A nanobody against a Strongyloidea CS domain

Our starting design is a nanobody that sits against the strands and an acidic loop of a CS domain-containing protein from Strongyloidea, holding on mainly through CDR2 and CDR3. Every structure and change in binding here is computed, with nothing measured at the bench.

The target: MITPSFSIVQDEKWLIFTIRAPYAKIADVEIEYGDDIFMFSAPPYYLRVHLPREVEDDGSGTASYDSSLGEFTVHVPKRHVGEDFPRLDMITELLNPQKLLTAKQLVEEVENDEDTEGEQLEF

The starting nanobody: EVQLVESGGGLVQAGGSLRLSCAASGRTDEINSVGWFRQAPGKERTFVARIRLSNGRTYYADSVKGRFTISRDNAKNTVYLQMNSLKPEDTAIYYCAARLRSNIIENEYYWGQGTQVTVSS

Predicted structure:
């Protein structure tokens, strides 16, 4: 599993992801988002982003792929049009959301993978 | 190919309820999501609700939140839209639409034929 390089920009309605995943097979691509999570899978690449605000999968989102650059462009609609998403350039925070700064939160992360959380589902 | 057949539309009094069904056939194992859209006479088709089949997450237009519920029965390849507290402004042709995983880059949908919902005041 490889974390691809990515960037996010925004306008009033959209978050716009650029994800570098060269040699990905389009048939294997999955893109999921909603609430404060964006997930992209194109084996061997996997990306999970924790967003500072909410997005909505209302069917209006789009994706495109540029094979010469090896890049996906994904337009993700904001849940609330006009809402500002701060710190979209903070890559480390987006990949590893700020845990509560308490020791208890860190301990619970280790023990309580019951809710950790690129996954919300049973296995 | 995916084929979608809606059912469950009809005439209902304001405040009433209906349940729409969208039965899928063909390459149903490739479906990424199923949504409901509606089109009132003389207006553009608008989003109502969507369910992502991989994880069961649901999304709703603001105008229907709290009144409509989308759900699925994977054993029957069927998606439902439960519509409660219906209002005259919910009157429209309701369409289901499916998008396959292979179509995510092309953003291509398969559409059903539509089912009429009429809410009388």
């Amino acid at each position: 599993m490889i974390t691809p390089s990515f960037s996010i920009v925004q306008d009033e309605k959209w978050l716009i992801f650029t994800i570098r995943a060269p040699y990905a097979k389009i048939a294997d691509v999955e893109i999921e988002y909603g609430d404060d999570i964006f997930m992209f899978s194109a084996p061997p690449y996997y990306l999970r982003v924790h967003l500072p605000r909410e997005v909505e999968d209302d069917g209006s989102g789009t994706a495109s792929y540029d094979s010469s650059l090896g890049e996906f462009t994904v337009h993700v609609p904001k849940r609330h049009v006009g809402e500002d998403f701060p710190r979209l350039d903070m890559i480390t925070e987006l990949l590893n959301p700020q845990k509560l700064l308490t020791a208890k939160q860190l301990v619970e992360e280790v023990e309580n993978d019951e809710d950790t959380e690129g996954e919300q589902l049973e296995f | 190919e995916v084929q979608l057949v809606e059912s469950g539309g009809g005439l209902v009094q304001a405040g009433g309820s209906l349940r729409l069904s969208c039965a899928a056939s063909g390459r149903t194992d490739e479906i990424n999501s199923v949504g409901w859209f509606r089109q009132a006479p003389g207006k553009e088709r608008t989003f109502v609700a969507r369910i992502r089949l991989s994880n069961g997450r649901t999304y709703y237009a603001d105008s229907v939140k709290g009144r409509f519920t989308i759900s699925r029965d994977n054993a029957k390849n069927t998606v439902y839209l439960q519509m409660n507290s219906l209002k005259p402004e919910d009157t429209a042709i309701y369409y289901c639409a499916a998008r396959l995983r292979s179509n995510i880059i092309e953003n291509e949908y398969y559409w059903g034929q539509g089912t009429q919902v009429t809410v009388s005041s």

We number straight along each chain, without an antibody scheme. The binder's CDR2 lies along target residues I31 to D35, its F47 and R50 meet target D58 and D57, and CDR3 reaches a largely hydrophobic patch around target A63 and F72. Edits are always in the binder, and each design is made from, and compared with, the best so far: the template.

We begin with E108→G, at a CDR3 glutamate that has no steady target contact. Incorporating it is predicted to reduce affinity. The variant has no reliable docked position, which direct contacts don't explain; perhaps glycine loosens the loop.

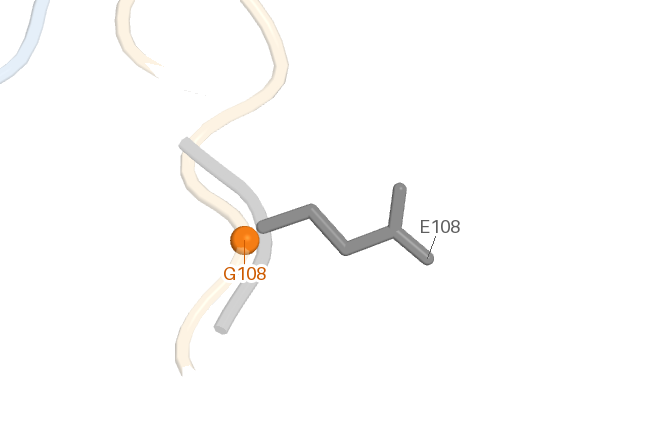
E108→G, with no target residue close enough to draw; in close-ups, old side chains are gray, new ones orange and target residues blue. Each close-up shows one of several predicted models, with close polar atoms joined by dashes; the text goes by what most predictions agree on, which may be fewer bonds.

Next come R57→K and Y59→W in CDR2, where the arginine forms a salt bridge with target D35 and the tyrosine rests on target G34. With these edits, the modelled binder appears to bind less tightly. Its placement becomes uncertain. Lysine's shorter reach or tryptophan's bulk could be responsible.

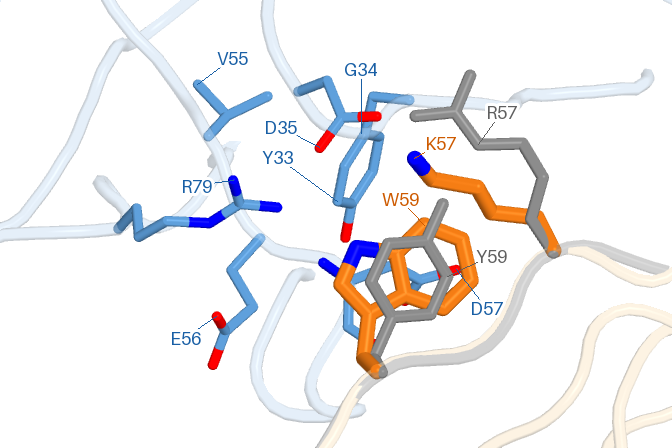
R57→K and Y59→W, overlaid on the template's pose near target G34 and D35.

Now take R52→F and I105→P. In CDR2, R52 hydrogen-bonds to the target's I31 backbone and lies against its E32; in CDR3, I105 touches target I26, A63, S64 and F72. Given both edits, the variant is expected to far surpass the template, and it takes over that role. F52 stays against target E32, while P105 touches target S64. Binder I104 moves from target I31 to I26 and A63, and binder R99 gains a salt bridge with target D57. Proline may set the loop's shape, but we cannot credit either edit alone.

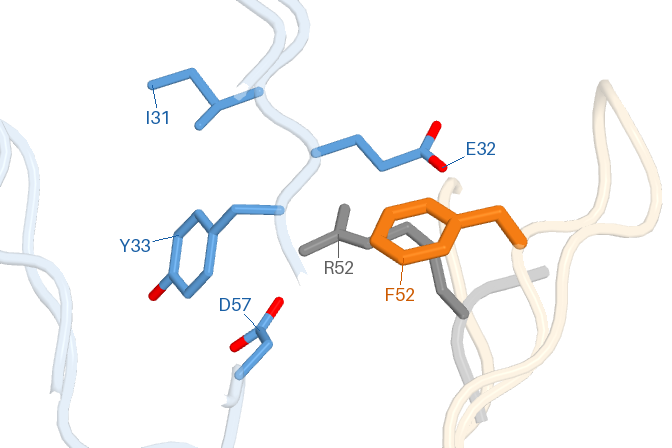
R52→F beside target I31, E32, Y33 and D57.

Y59→G removes a ring that now covers target E32, Y33 and G34 and hydrogen-bonds to that glutamate. Incorporating it is predicted to cut affinity sharply. No convincing complex emerges, plausibly because glycine supplies neither the flat surface nor the hydroxyl.

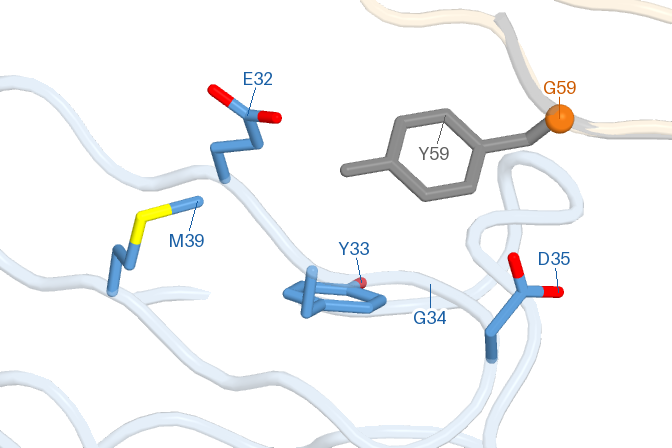
Y59→G, overlaid on the template's pose near target E32, Y33 and G34.

R99→T replaces the CDR3 arginine paired with target D57. With this edit, the binder appears, in the model, to bind far less tightly. Docking is unreliable, and a short, neutral threonine presumably cannot stand in for the salt bridge.

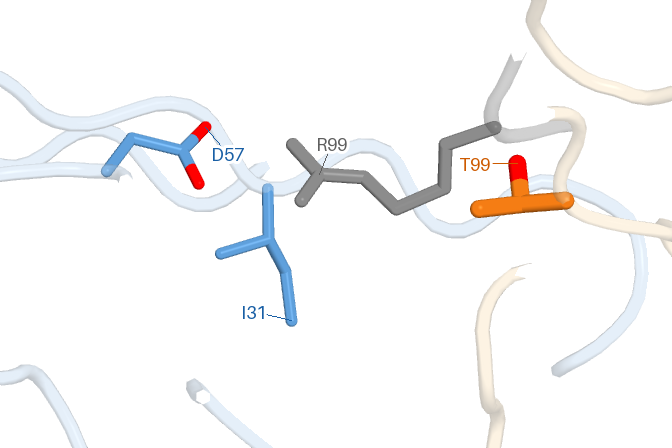
R99→T near target I31 and D57.

R99→E changes the same arginine, together with Y109→L, at a CDR3 ring resting on target G59. Given these edits, the variant is expected to fall far short of the template. It finds no dependable orientation. Glutamate would likely repel target D57, although the leucine may contribute too.

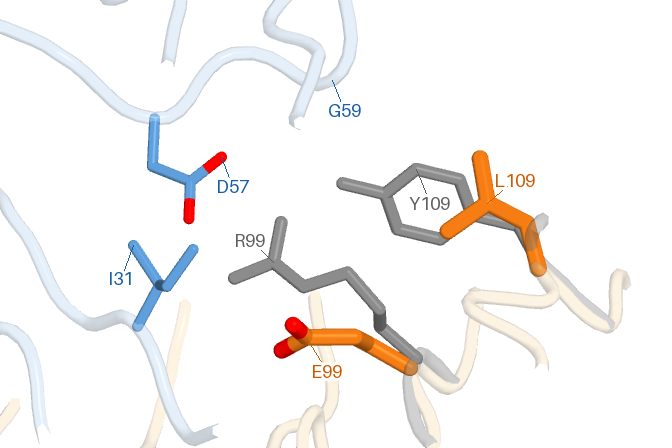
R99→E and Y109→L, overlaid on the template's pose near target D57 and G59.

We turn to R57→I. In this template, the arginine forms a salt bridge with target E32 and leans on target M39. Incorporating isoleucine is predicted to reduce affinity greatly. The model cannot place the binder with confidence, suggesting that hydrophobic character alone does not replace arginine's reach and charge.

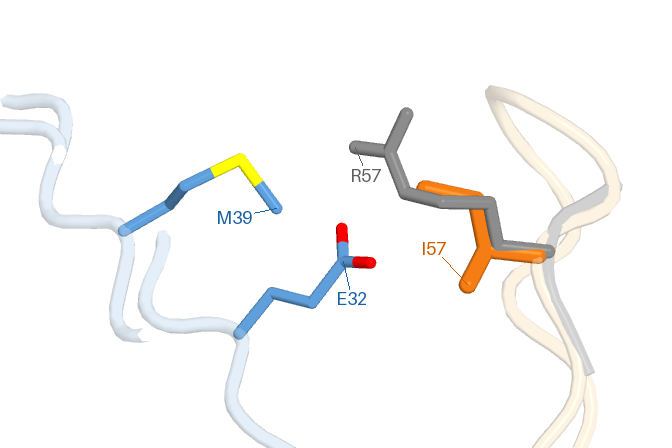
R57→I, overlaid on the template's pose near target E32 and M39.

S102→G trims a CDR3 serine that touches target A27 and hydrogen-bonds to the backbone of target A27 and V29. With this edit, the binder is predicted to bind more tightly, so it becomes the template. G102 makes a backbone-to-backbone hydrogen bond with target V29. Binder N32 gains contact with target E30, and binder I104 leaves target I26. Glycine probably lets the main chain settle against the target.

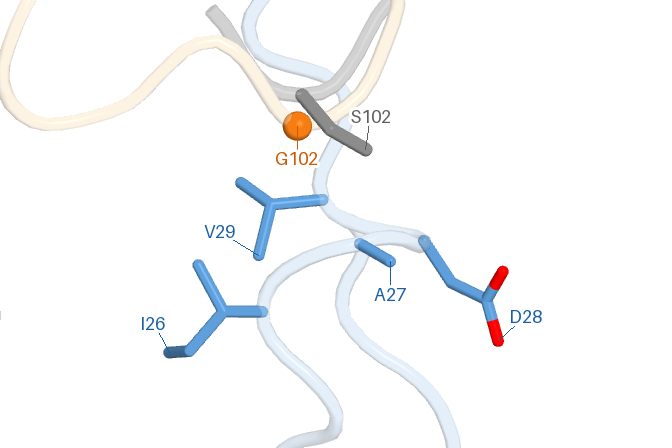
S102→G beside target I26, A27, D28 and V29.

In CDR2, S54→G alters a serine that just grazes target E30, and R57→V alters the arginine on target E32 and M39. Given this pair, the variant is expected to bind far more weakly than the template. No trustworthy arrangement appears. The missing salt bridge is a likely cause, as with isoleucine, though glycine's share is unknown.

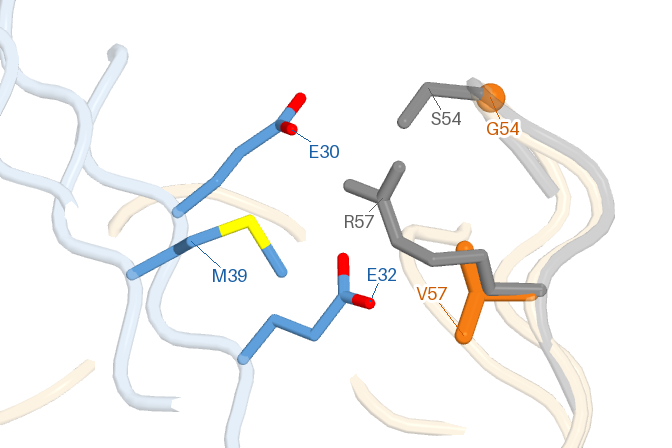
S54→G and R57→V, overlaid on the template's pose near target E30, E32 and M39.

F52→Y adds a hydroxyl to the ring lying on target E32. Incorporating it is predicted to leave affinity about the same, so the template stays. Tyrosine keeps that contact and adds a hydrogen bond to target D57, which may only repay the cost of shedding water.

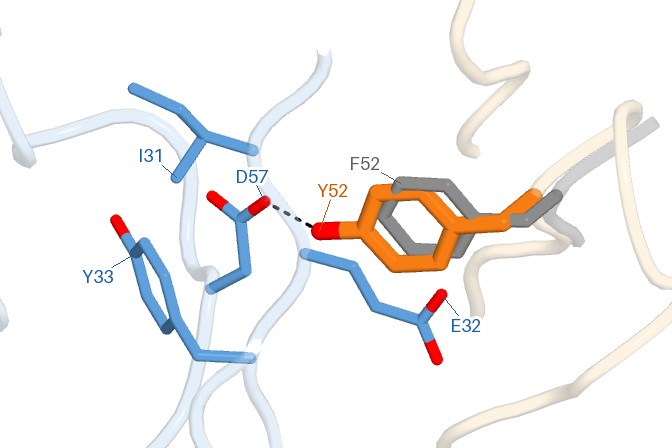
F52→Y beside target E32 and D57.

Now consider R50→Y with Y59→H, both in CDR2. R50 engages target D57 through packing, a salt bridge and a hydrogen bond to its backbone, while Y59 spans target E32 to G34. With these edits, the modelled binder appears to bind much less tightly. Its position is unresolved, and either change could be the cause.

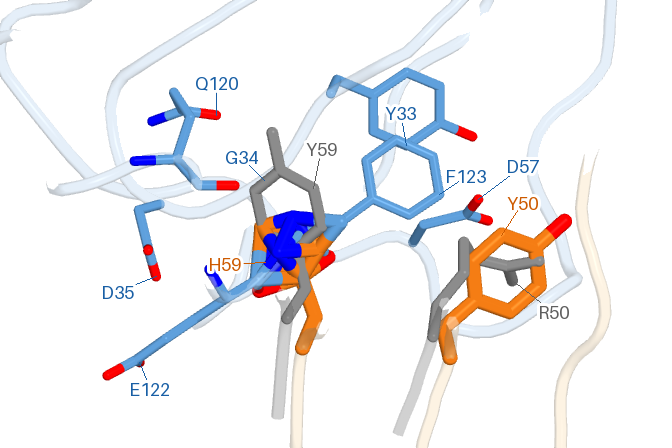
R50→Y and Y59→H near target Y33, G34, D35 and D57.

The next design pairs Y59→H, at that same ring, with P105→A, at a proline now only brushing target A63. Given both, the variant is expected to trail the template by a wide margin. H59 still hydrogen-bonds to target E32 and touches G34, but no longer packs against E32 or Y33. A105 still brushes target A63, and binder R57 comes near the like-charged target R48. The smaller ring or a less constrained loop might explain the loss.

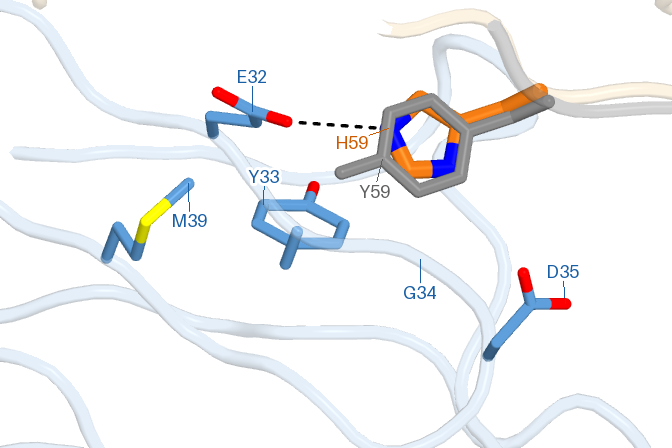
Y59→H beside target E32, Y33 and G34.

N32→R lengthens a CDR1 residue resting on target E30. Incorporating it is predicted to lower affinity. Despite its complementary charge, arginine only skims target E30 and I31. Binder R101 loses its packing on target E30, and binder G102 its bond to target V29, so the larger side chain may be displacing CDR3.

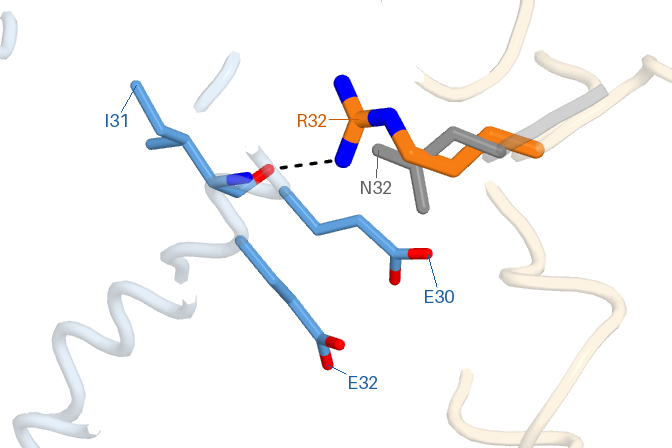
N32→R near target E30, I31 and E32.

I104→L and Y109→W both lie in CDR3. The isoleucine nestles among target V29, A63, S64, Y65 and F72, and the tyrosine lies on target G59. With these edits, the binder appears less tightly bound in the prediction. W109 keeps target G59, but L104 retains only target A63 and F72, and binder N107 shifts its hydrogen bond from the backbone of target G61 to A63. Leucine's branching may fit this patch less well, though tryptophan's effect cannot be separated.

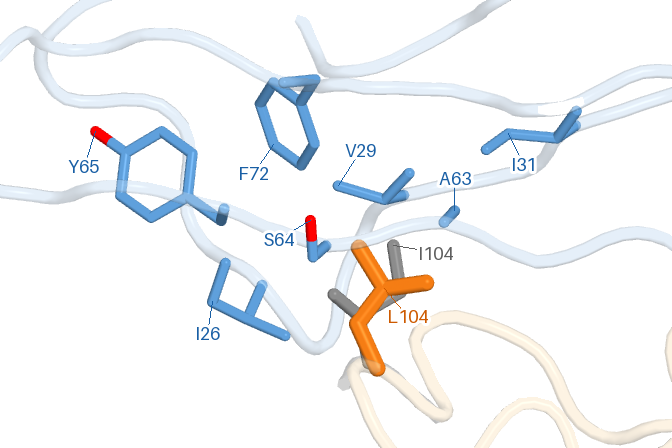
I104→L among target V29, A63, S64, Y65 and F72.

N32→S and F52→Y change the residues resting on target E30 and E32, respectively. Given these edits, the variant is expected to roughly equal the template, which we keep. Serine makes only glancing contact with target E30, and tyrosine again bonds to target D57. Since tyrosine alone changed little, a small residue seems tolerated at binder position 32.

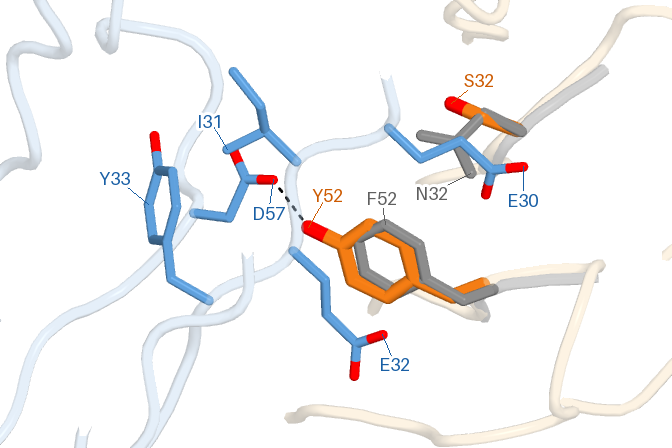
N32→S and F52→Y near target E30, E32 and D57.

R50→Y, on its own, replaces the arginine that grips target D57 by side chain and backbone. Incorporating it is predicted to weaken binding severely. The complex cannot be modelled with confidence, probably because a neutral ring cannot reproduce that charged grip.

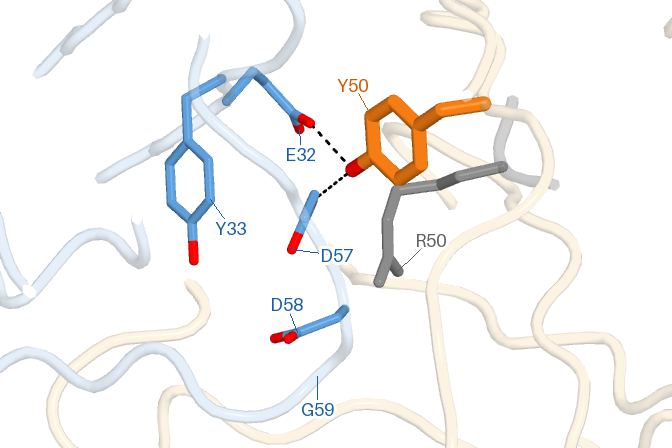
R50→Y near target D57, D58 and G59.

The best design overall carries R52→F, S102→G and I105→P. It has a confidently modelled interface and is predicted to bind far better than the start.

Its sequence: EVQLVESGGGLVQAGGSLRLSCAASGRTDEINSVGWFRQAPGKERTFVARIFLSNGRTYYADSVKGRFTISRDNAKNTVYLQMNSLKPEDTAIYYCAARLRGNIPENEYYWGQGTQVTVSS

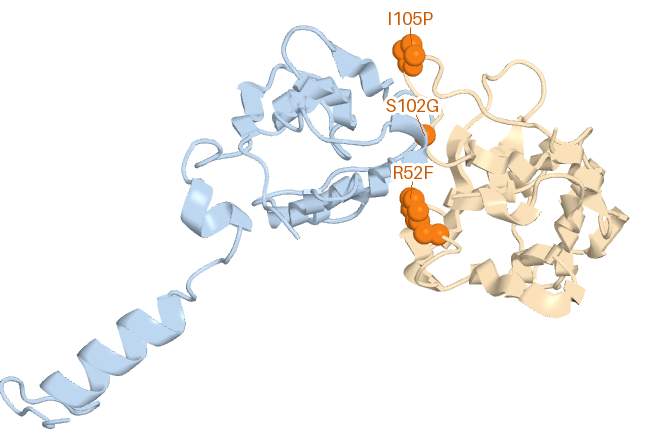
The final complex, with the target pale blue, the binder pale orange and side chains that differ from the start as orange spheres.

So what does this target want? The predictions favor arginines facing its acidic residues: binder R50 and R99 at target D57, and binder R57 at target E32. They favor tyrosine at binder position 59, covering target E32 to G34, and either phenylalanine or tyrosine at 52. In CDR3, they favor glycine at 102, whose backbone meets target V29, and, on the evidence of paired edits only, isoleucine at 104 in the hydrophobic patch, proline at 105 and tyrosine at 109. They argue against neutralizing those arginines, shrinking Y59 or putting glycine at 108. And more positive charge is not always favored: at binder position 32, a small polar residue fares better than arginine.